User: The UPF0175 family protein from Cyanobacteriota presents an awkward site: helices crowded with both positive and negative charges, an exposed tryptophan, and loops with backbone groups to satisfy. How does an antibody Fv complement all that?

Target: MSVIISDEILQAAQISESELKREIAILLFQQKKLDLRKARELAGLPLIEFQRELAHRGIAIYEDVTSFQTEVENLKAWGDL

Starting Fv: VH: EVQLQQSGAELVRPGALVKLSCKASGFSITDHSIHWVKQRPEQGLELIGWINAKSGIIIYDPKFQDKASITADTSSNTAYLQLSSLTSEDTAVYYCARGANQHLDYWGQGTTLTVSS VL: DIKMTQSPSSMSASLGESVTITCKASRDIYRDLSWYQQKPWKSPKTLIYYANYLADGVPSRFSGSGSGQDYSLTISSLESDDTATYYCLQTSDLPLTFGSGTKLELK

Backbone model:
């Protein structure tokens, strides 16, 4: 099951599909309806880029559950943090 | 320009120990993880493990935890893979690769290890 | 462990055609998937990361897609230089696992 937003609406709002997905992903993450992994997947952004978007908006991501902590440990292990 | 320069081919006997090197240039190994990948003849790729030289974190695939020892020397900008108790199953090409953004973005040329009785 | 089922294991195609190679993960990997090209007797070369981001210097005829468990690499306008084995790698959970590879030959 999918949600469809017409090109007419996207043109009227002057927003690209990717920009809209990013905004929806951030909103659902803030509302705790999506965890970090699912939210960045929807946004189409690697963790580093999604973290930067959250930081730009003053949204903290480091206080959370074990699965989020595992993802941060992977980033540290890769040398990305 | 980013490069990973690996040590030359090795021919060793079973039971021996070998240490392979991977010298980085164009970046510091304190800024990127170095990963080791095994490829047996006409086989696929297997990740052995990696090291983050800045944090000191070393990760091994459980299959290699008793076989491999990964180290780094930041002063020479070089990572090392040590393989012990060698058998014919260790005959392979070993690659090092640079980690970035949860993928491997640059690869060394590979080192061929032959374990022959 | 996450198993990566890569298909097909081998294929032949003609110059100028388009082909698609797939990788299916045994559970969600959240787009933490990259694609690599290995030509005979050469080291792997990075093509795509995070499911659809093109690595530097890779022609736009290579493209990636997918989310969740299902991912694809599409090569359009095949050239003879595309004869290689292609591998996916999941980097979502330890241990990191490669697909078994897809050997592509040009007729």
């Amino acid at each position: 099951m999918s949600v469809i937003i017409s090109d007419e609406i996207l043109q009227a709002a002057q927003i690209s599909e990717s920009e809209l997905k990013r905004e929806i992903a951030i909103l659902l993450f803030q509302q705790k309806k999506l965890d970090l992994r699912k939210a960045r997947e929807l946004a189409g952004l690697p963790l580093i880029e999604f973290q930067r978007e959250l930081a730009h908006r003053g949204i903290a991501i480091y206080e959370d559950v074990t699965s989020f902590q595992t993802e941060v440990e992977n980033l540290k292990a890769w040398g990305d943090l | 320009e980013v490069q990973l320069q690996q040590s030359g081919a090795e021919l060793v006997r079973p039971g021996a120990l070998v240490k392979l090197s991977c010298k980085a240039s164009g970046f510091s190994i304190t800024d990127h993880s170095i990963h080791w990948v095994k490829q047996r003849p006409e086989q696929g790729l297997e990740l052995i493990g990696w090291i983050n030289a800045k944090s000191g974190i070393i990760i091994y695939d459980p299959k290699f935890q008793d076989k491999a020892s990964i180290t780094a020397d930041t002063s020479s900008n070089t990572a090392y893979l040590q393989l012990s108790s060698l058998t014919s199953e260790d005959t392979a090409v070993y690659y090092c690769a640079r980690g970035a953004n949860q993928h491997l973005d640059y690869w060394g040329q590979g080192t061929t290890l032959t374990v022959s009785s | 462990d996450i198993k990566m089922t890569q298909s097909p294991s081998s294929m032949s195609a003609s110059l100028g055609e388009s082909v698609t190679i797939t990788c299916k993960a045994s559970r969600d990997i959240y787009r933490d998937l990259s694609w690599y090209q290995q030509k005979p007797w050469k080291s792997p070369k990075t093509l795509i990361y995070y499911a659809n981001y093109l690595a530097d210097g890779v022609p736009s005829r290579f493209s990636g897609s997918g989310s969740g468990q299902d991912y694809s690499l599409t090569i359009s306008s095949l050239e003879s230089d595309d004869t290689a084995t292609y591998y996916c790698l999941q980097t979502s959970d330890l241990p990191l696992t490669f697909g078994s590879g897809t050997k592509l030959e040009l007729k």

Reply: Substitutions let us probe it, though every structure and binding effect here is a model prediction, not an experimental finding. Numbering is sequential along each chain; H: marks heavy-chain residues, L: light-chain residues, and target residues have no prefix. The heavy chain mainly meets K76 to D80, while the light chain mainly covers R37 to P46. Each mutant is compared with the current lead, initially the starting Fv.

User: Is H:N101P predicted to favour or disfavour binding?

Reply: It strongly disfavours predicted binding. In CDR-H3, H:N101 hydrogen-bonds to D80 through its backbone, whereas the mutant has no reliable pose. Proline lacks a backbone NH and restricts the loop, either of which could disrupt that bond.

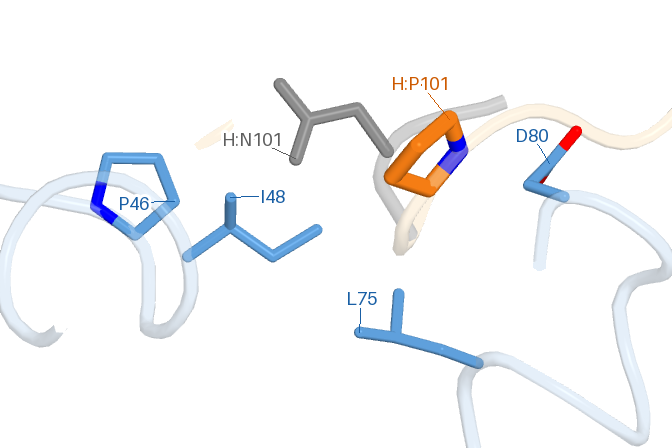
H:N101P near P46, L75 and D80, with the old side chain gray, the new one orange and target residues blue. Throughout, dashed lines are the polar contacts of just the one model drawn; only those that persist from model to model count as bonds in the text.

User: Would L:Y30E+L:D93W be expected to bind better or worse?

Reply: Worse, by prediction. L:Y30 in CDR-L1 lies against R37 and K38, its backbone bonding to R40, and L:D93 in CDR-L3 forms a salt bridge with R37. The mutant cannot be placed confidently. Losing an aromatic surface and an ion pair may both matter, but their effects are inseparable here.

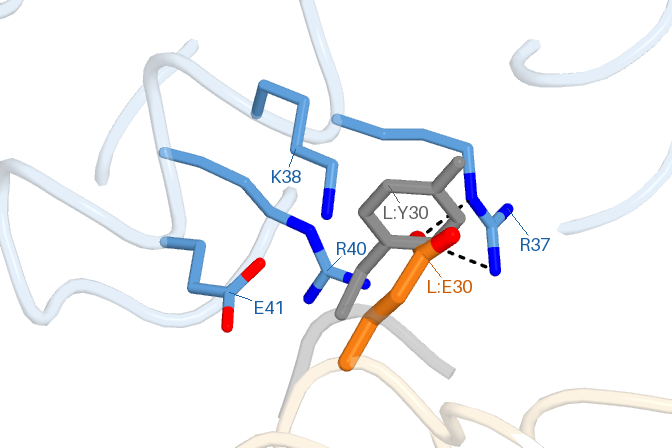
L:Y30E beside R37, K38, R40 and E41.

User: Does H:S55R+H:H103S+L:D93E enhance modelled binding?

Reply: Yes, it enhances modelled binding and becomes the current lead. In CDR-H2, H:S55 only grazes K76; arginine lies along it despite their like charges and hydrogen-bonds to the L81 backbone. H:103 remains marginal to W78. L:E93 gives up the R37 salt bridge, while L:D32 gains one, though near the like-charged E71.

Elsewhere, the L:Y50 bond to the R40 backbone, the L:Y53 contact with P46 and the L:S92 backbone bond to R37 disappear. Arginine's reach is a plausible benefit, but no substitution is isolated.

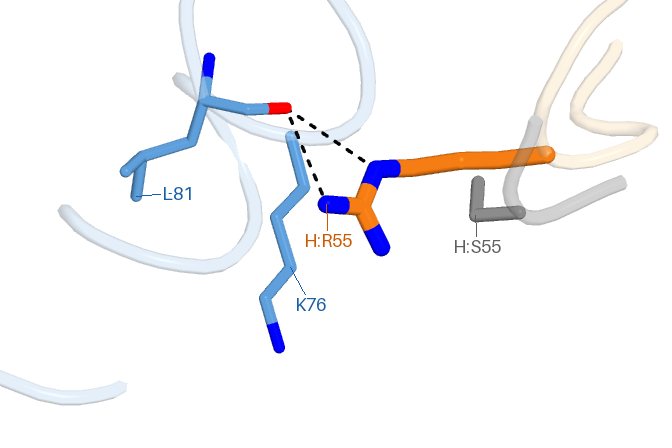
H:S55R with K76 and L81.

User: Is L:Y53V+L:S92Y predicted to bind more tightly than the current lead?

Reply: No, less tightly in the prediction. Valine at L:53 in CDR-L2 loses tyrosine's hydrogen bond to the G44 backbone. L:Y92 keeps serine's bond to R37, adds packing there and bonds to N74 through its backbone. However, the salt bridges from L:D28 to K38 and L:D32 to R37 vanish, and the losses apparently outweigh the gains.

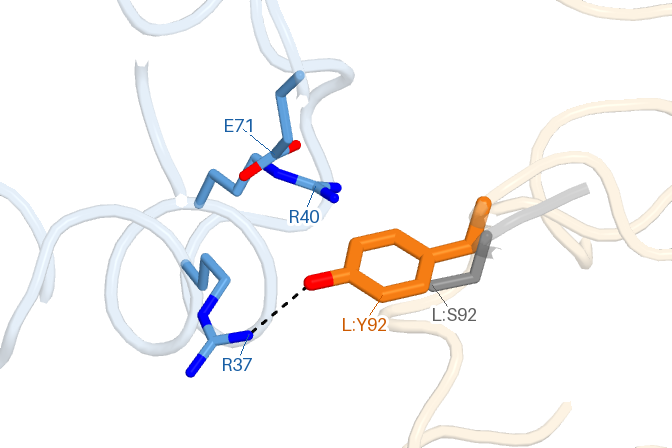
L:S92Y near R37, R40 and E71.

User: What about predicted affinity with H:I57F?

Reply: Predicted binding is weaker. H:I57 in CDR-H2 rests against A77, and phenylalanine touches both A77 and K76. The contacts do not explain the decline, but they show that touching more target need not help.

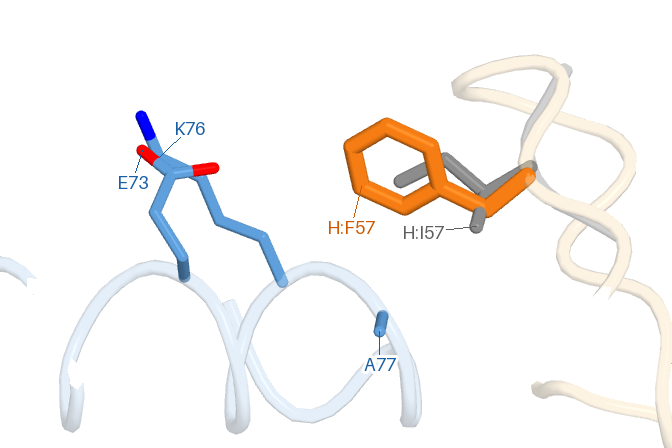
H:I57F beside E73, K76 and A77.

User: Would H:S103F+L:D28L+L:Y30K be predicted to bind less well?

Reply: Yes, the model predicts much weaker binding, with no dependable pose. H:S103 hardly meets W78, but L:D28 pairs with K38 and L:Y30 covers R37 and K38. Removing an acid and adding lysine beside this basic patch probably creates repulsion, though the bulky phenylalanine could contribute.

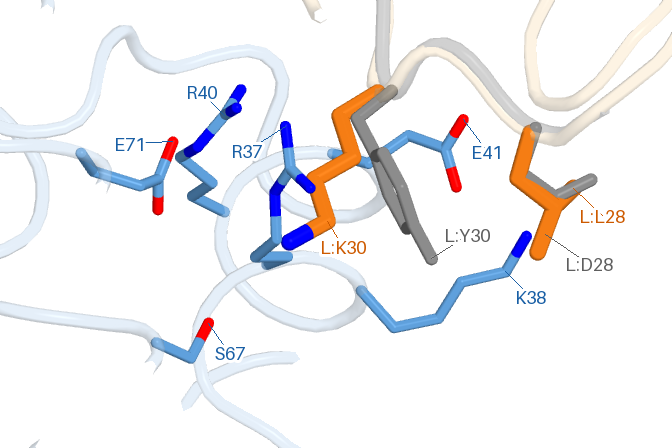
L:Y30K and L:D28L near R37, K38, R40 and E41, with the mutant laid onto the earlier design's pose.

User: How does H:D31Q+H:S33F+H:A100V affect predicted binding?

Reply: It heavily disfavours predicted binding. H:D31 only brushes G79, and H:A100 brushes W78 and D80. H:S33 in CDR-H1, however, nestles against W78 and hydrogen-bonds to its backbone. No convincing complex emerges for the mutant. Replacing that small hydroxyl-bearing side chain with a ring is the likeliest cause, though it is not tested alone.

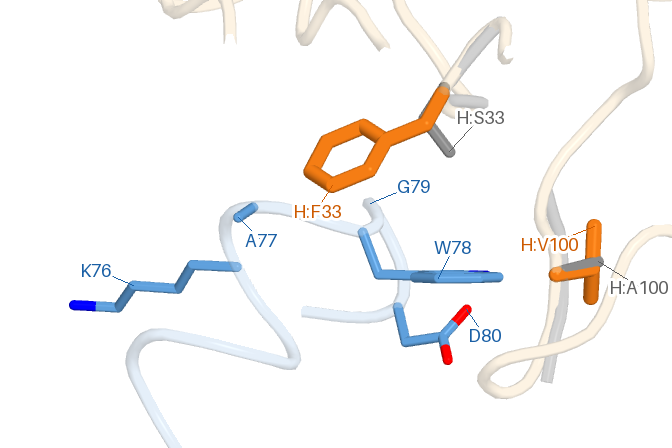
H:S33F and H:A100V near K76 through D80, with the mutant superimposed on the earlier design's pose.

User: Is H:Q102Y expected to bind better or worse than the current lead?

Reply: The prediction is worse. H:Q102 in CDR-H3 contacts L75 and W78, with a backbone bond to D80. Tyrosine keeps these, touches N74 and adds hydrogen bonds to the E71 and L75 backbones. The richer contacts leave the result unexplained; perhaps accommodating the rigid ring carries a cost.

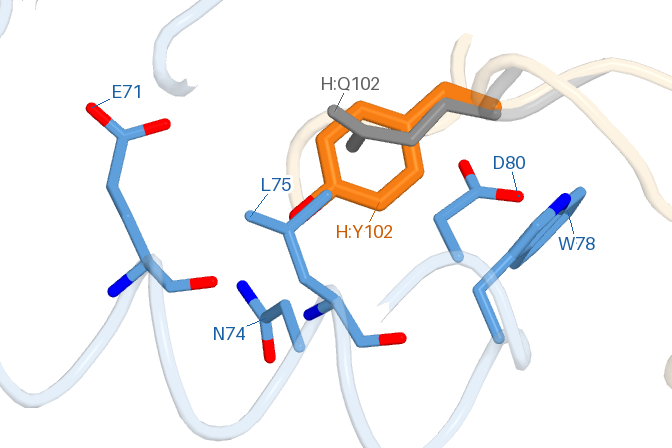
H:Q102Y among E71, N74, L75, W78 and D80.

User: Is L:R31N+L:Y50F expected to enhance binding?

Reply: Yes, enhanced binding is expected, and this becomes the current lead. L:R31 in CDR-L1 lies against E41 and G44; asparagine still touches E41 and adds a hydrogen bond to its backbone. L:Y50 in CDR-L2 covers G44, L45 and P46 and bonds to R40 and the L45 backbone, while phenylalanine retains only the P46 contact. The new amide bond may compensate, or the hydroxyl may be costly to bury; the pair cannot tell us which.

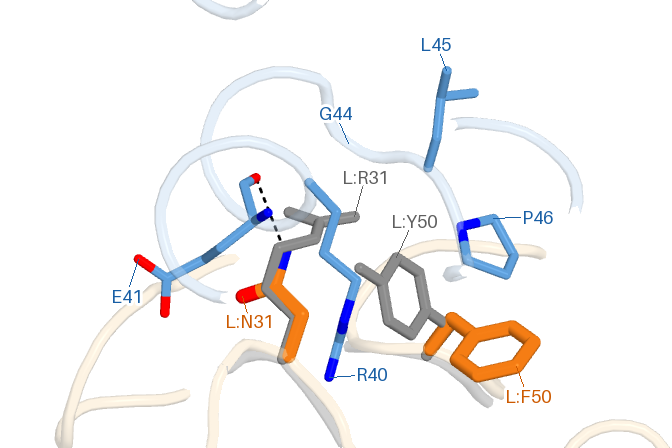
L:Y50F and L:R31N beside R40, E41, G44, L45 and P46.

User: Does L:Y53R bind more tightly in the model?

Reply: Yes, more tightly in the model, so it is carried forward. Arginine preserves tyrosine's bond to the G44 backbone, lies against P46 and forms a salt bridge with E49. A long, positive hydrogen-bond donor seems well suited here, consistent with the lost contact in the earlier valine mutant.

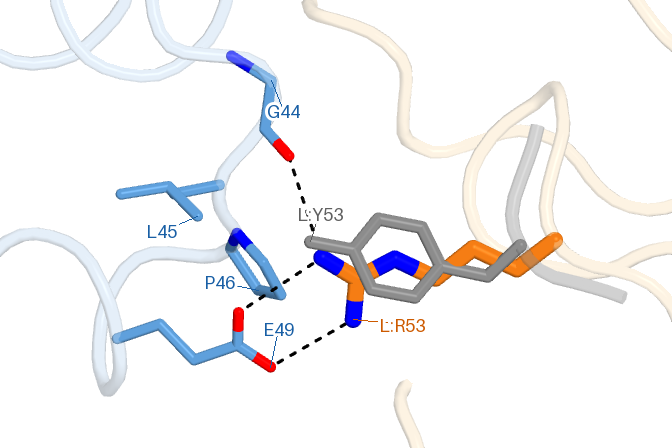
L:Y53R with G44, L45, P46 and E49.

User: Is predicted binding any tighter with H:I57F+L:D28N+L:F50L?

Reply: No; predicted binding is far weaker, and the pose is uncertain. In the current lead, H:I57 meets A77, L:D28 pairs with K38, and L:F50 now spans G44, L45 and P46. H:I57F was already unfavourable alone; neutralising the acid and removing the L:50 ring may compound that.

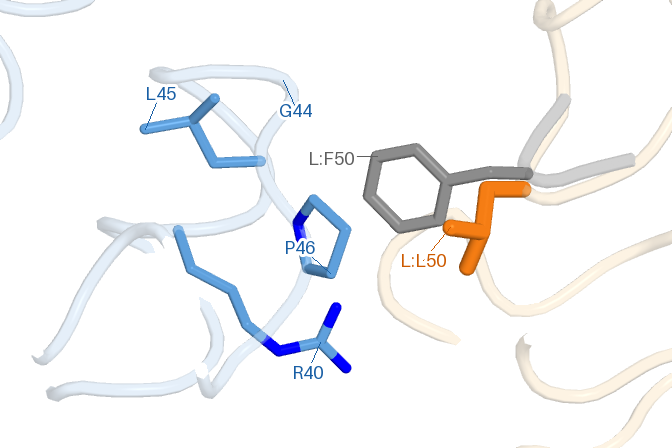
L:F50L near R40, G44, L45 and P46.

User: Would L:L96D be expected to bind less well?

Reply: No; the model predicts better binding, and it becomes the current lead. L:L96 in CDR-L3 presses against W78, whereas aspartate scarcely reaches it. The contacts offer no explanation, so this is no general argument for placing acids beside tryptophan.

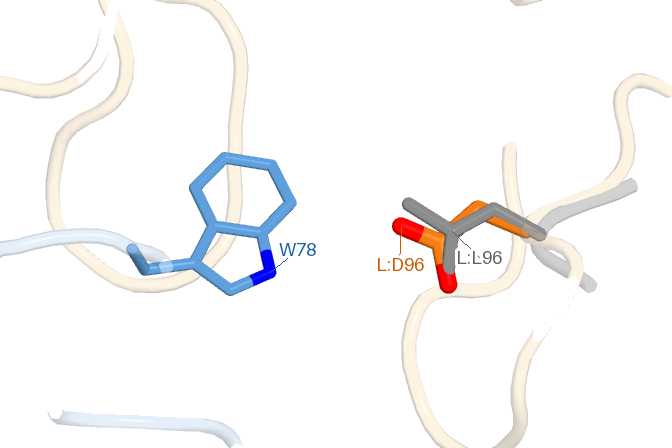
L:L96D next to W78.

User: Does H:N52L+L:D32Y favour or disfavour modelled binding?

Reply: It sharply disfavours modelled binding. H:N52 in CDR-H2 hydrogen-bonds to the K76 backbone, and L:D32 in CDR-L1 bridges both R37 and R40, despite nearby E71. The mutant finds no trustworthy pose. Leucine cannot make that side-chain bond and tyrosine cannot supply the charge, so either loss could be responsible.

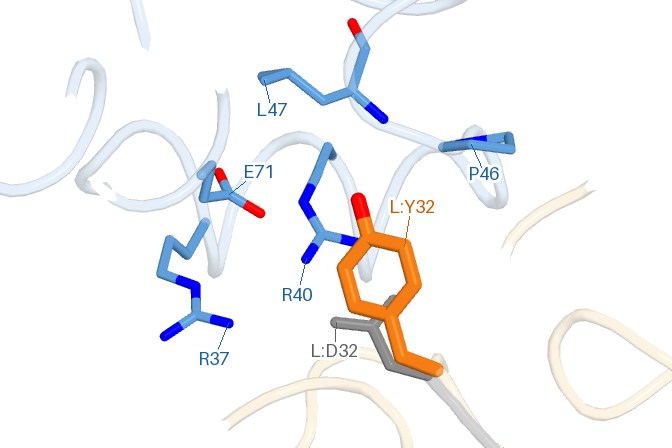
L:D32Y near R37, R40 and E71, with the mutant laid onto the earlier design's pose.

User: Would H:A100Y be predicted to bind better or worse?

Reply: Neither; predicted binding is about the same, and the current lead stays. Alanine and tyrosine at this CDR-H3 position both just skim W78 and D80. The ring apparently fits without finding anything useful to grip.

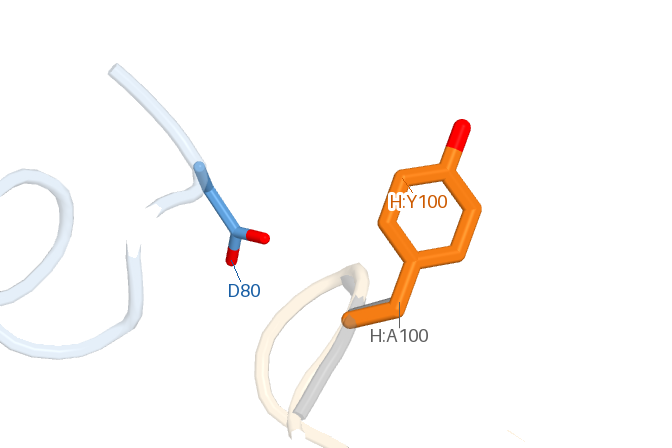
H:A100Y near D80.

User: Does H:Q102P+H:S103E enhance predicted binding?

Reply: No, it greatly reduces predicted binding. Proline loses glutamine's packing with L75 and its backbone bond to D80, and only grazes W78. H:E103 stays as peripheral as serine, and a new contact between H:N101 and W78 does not compensate. Together with H:N101P, this suggests that the CDR-H3 backbone needs to keep its bonds to D80, although glutamate may share the blame.

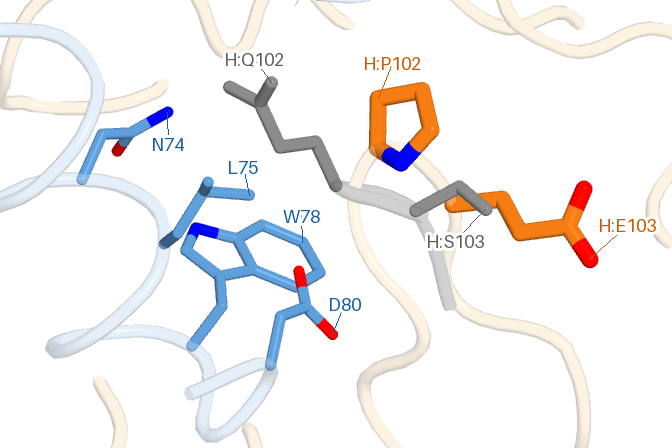
H:Q102P and H:S103E near N74, L75, W78 and D80.

User: Is H:N52D expected to bind more tightly?

Reply: No, it is expected to bind far less tightly, with no settled pose. Asparagine probably donates its hydrogen bond to the K76 backbone carbonyl. Charged aspartate is similar in size but, like the earlier leucine, has no side-chain donor. A nearby lysine does not make an acid suitable when the actual partner is its backbone.

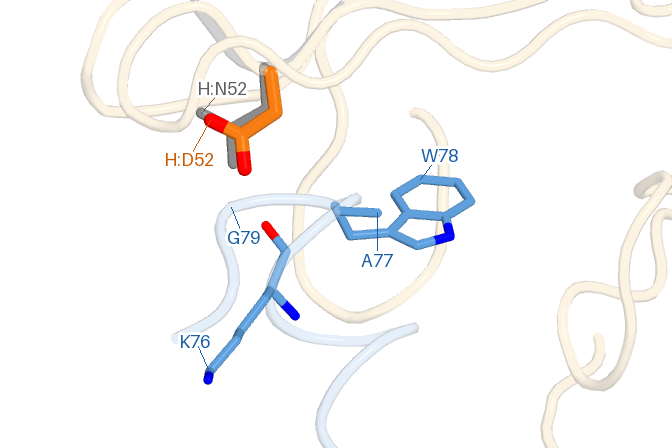
H:N52D near K76, A77, W78 and G79, with the mutant superimposed on the earlier design's pose.

User: Does L:N31D give tighter modelled binding than the current lead?

Reply: No; modelled binding is much weaker. L:N31 bonds to the E41 backbone, while the aspartate mutant cannot be positioned reliably. It likely loses a donor and repels E41, problems that neither asparagine nor the original arginine poses.

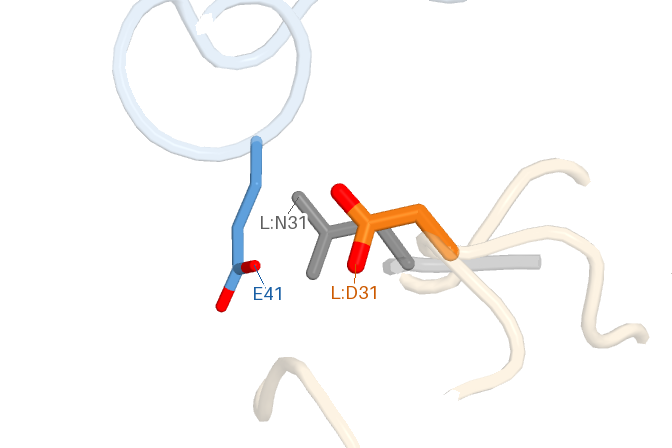
L:N31D beside E41.

User: Which design comes out best overall?

Reply: The one carrying H:S55R+H:H103S+L:R31N+L:Y50F+L:Y53R+L:D93E+L:L96D. It is predicted to bind far better than the starting Fv, with a confidently modelled interface.

Final Fv: VH: EVQLQQSGAELVRPGALVKLSCKASGFSITDHSIHWVKQRPEQGLELIGWINAKRGIIIYDPKFQDKASITADTSSNTAYLQLSSLTSEDTAVYYCARGANQSLDYWGQGTTLTVSS VL: DIKMTQSPSSMSASLGESVTITCKASRDIYNDLSWYQQKPWKSPKTLIYFANRLADGVPSRFSGSGSGQDYSLTISSLESDDTATYYCLQTSELPDTFGSGTKLELK

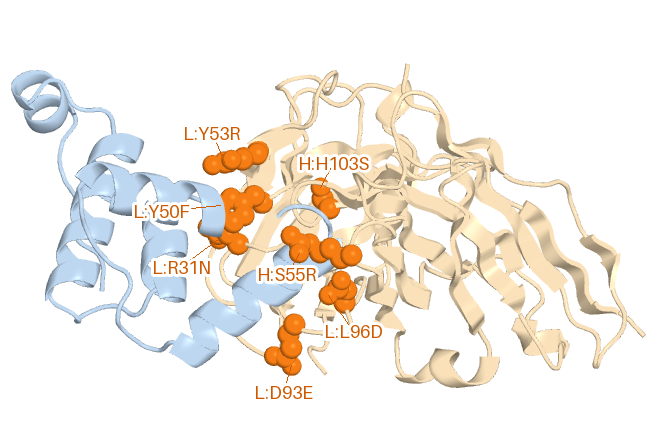
The whole final complex, with the target pale blue, the binder pale orange and side chains that differ from the start as orange spheres.

User: What does this target want from a binder?

Reply: The predictions favour enclosing W78 with H:S33, H:H35, H:W50, H:Q102, H:L104 and L:T91, while satisfying the neighbouring backbone. That suggests a small polar residue at H:33, an amide at H:52 for K76, and a long donor at H:55 for L81. H:I57 suits A77, and the backbones of H:101 and H:102 hold D80.

On the light chain, they favour acids at L:28 and L:32 facing K38, R37 and R40, with aromatic L:Y30 alongside. The stretch from E41 to E49 suits an amide at L:31, a ring at L:50 and arginine at L:53. Aspartate is preferred to leucine at L:96, for unclear reasons.

They disfavour proline at H:101 or H:102, acids replacing the amides at H:52 or L:31, and aromatic rings at H:57 or H:102. Preferences drawn only from combined substitutions remain tentative, but matching each local charge and backbone partner appears to matter more than adding contact.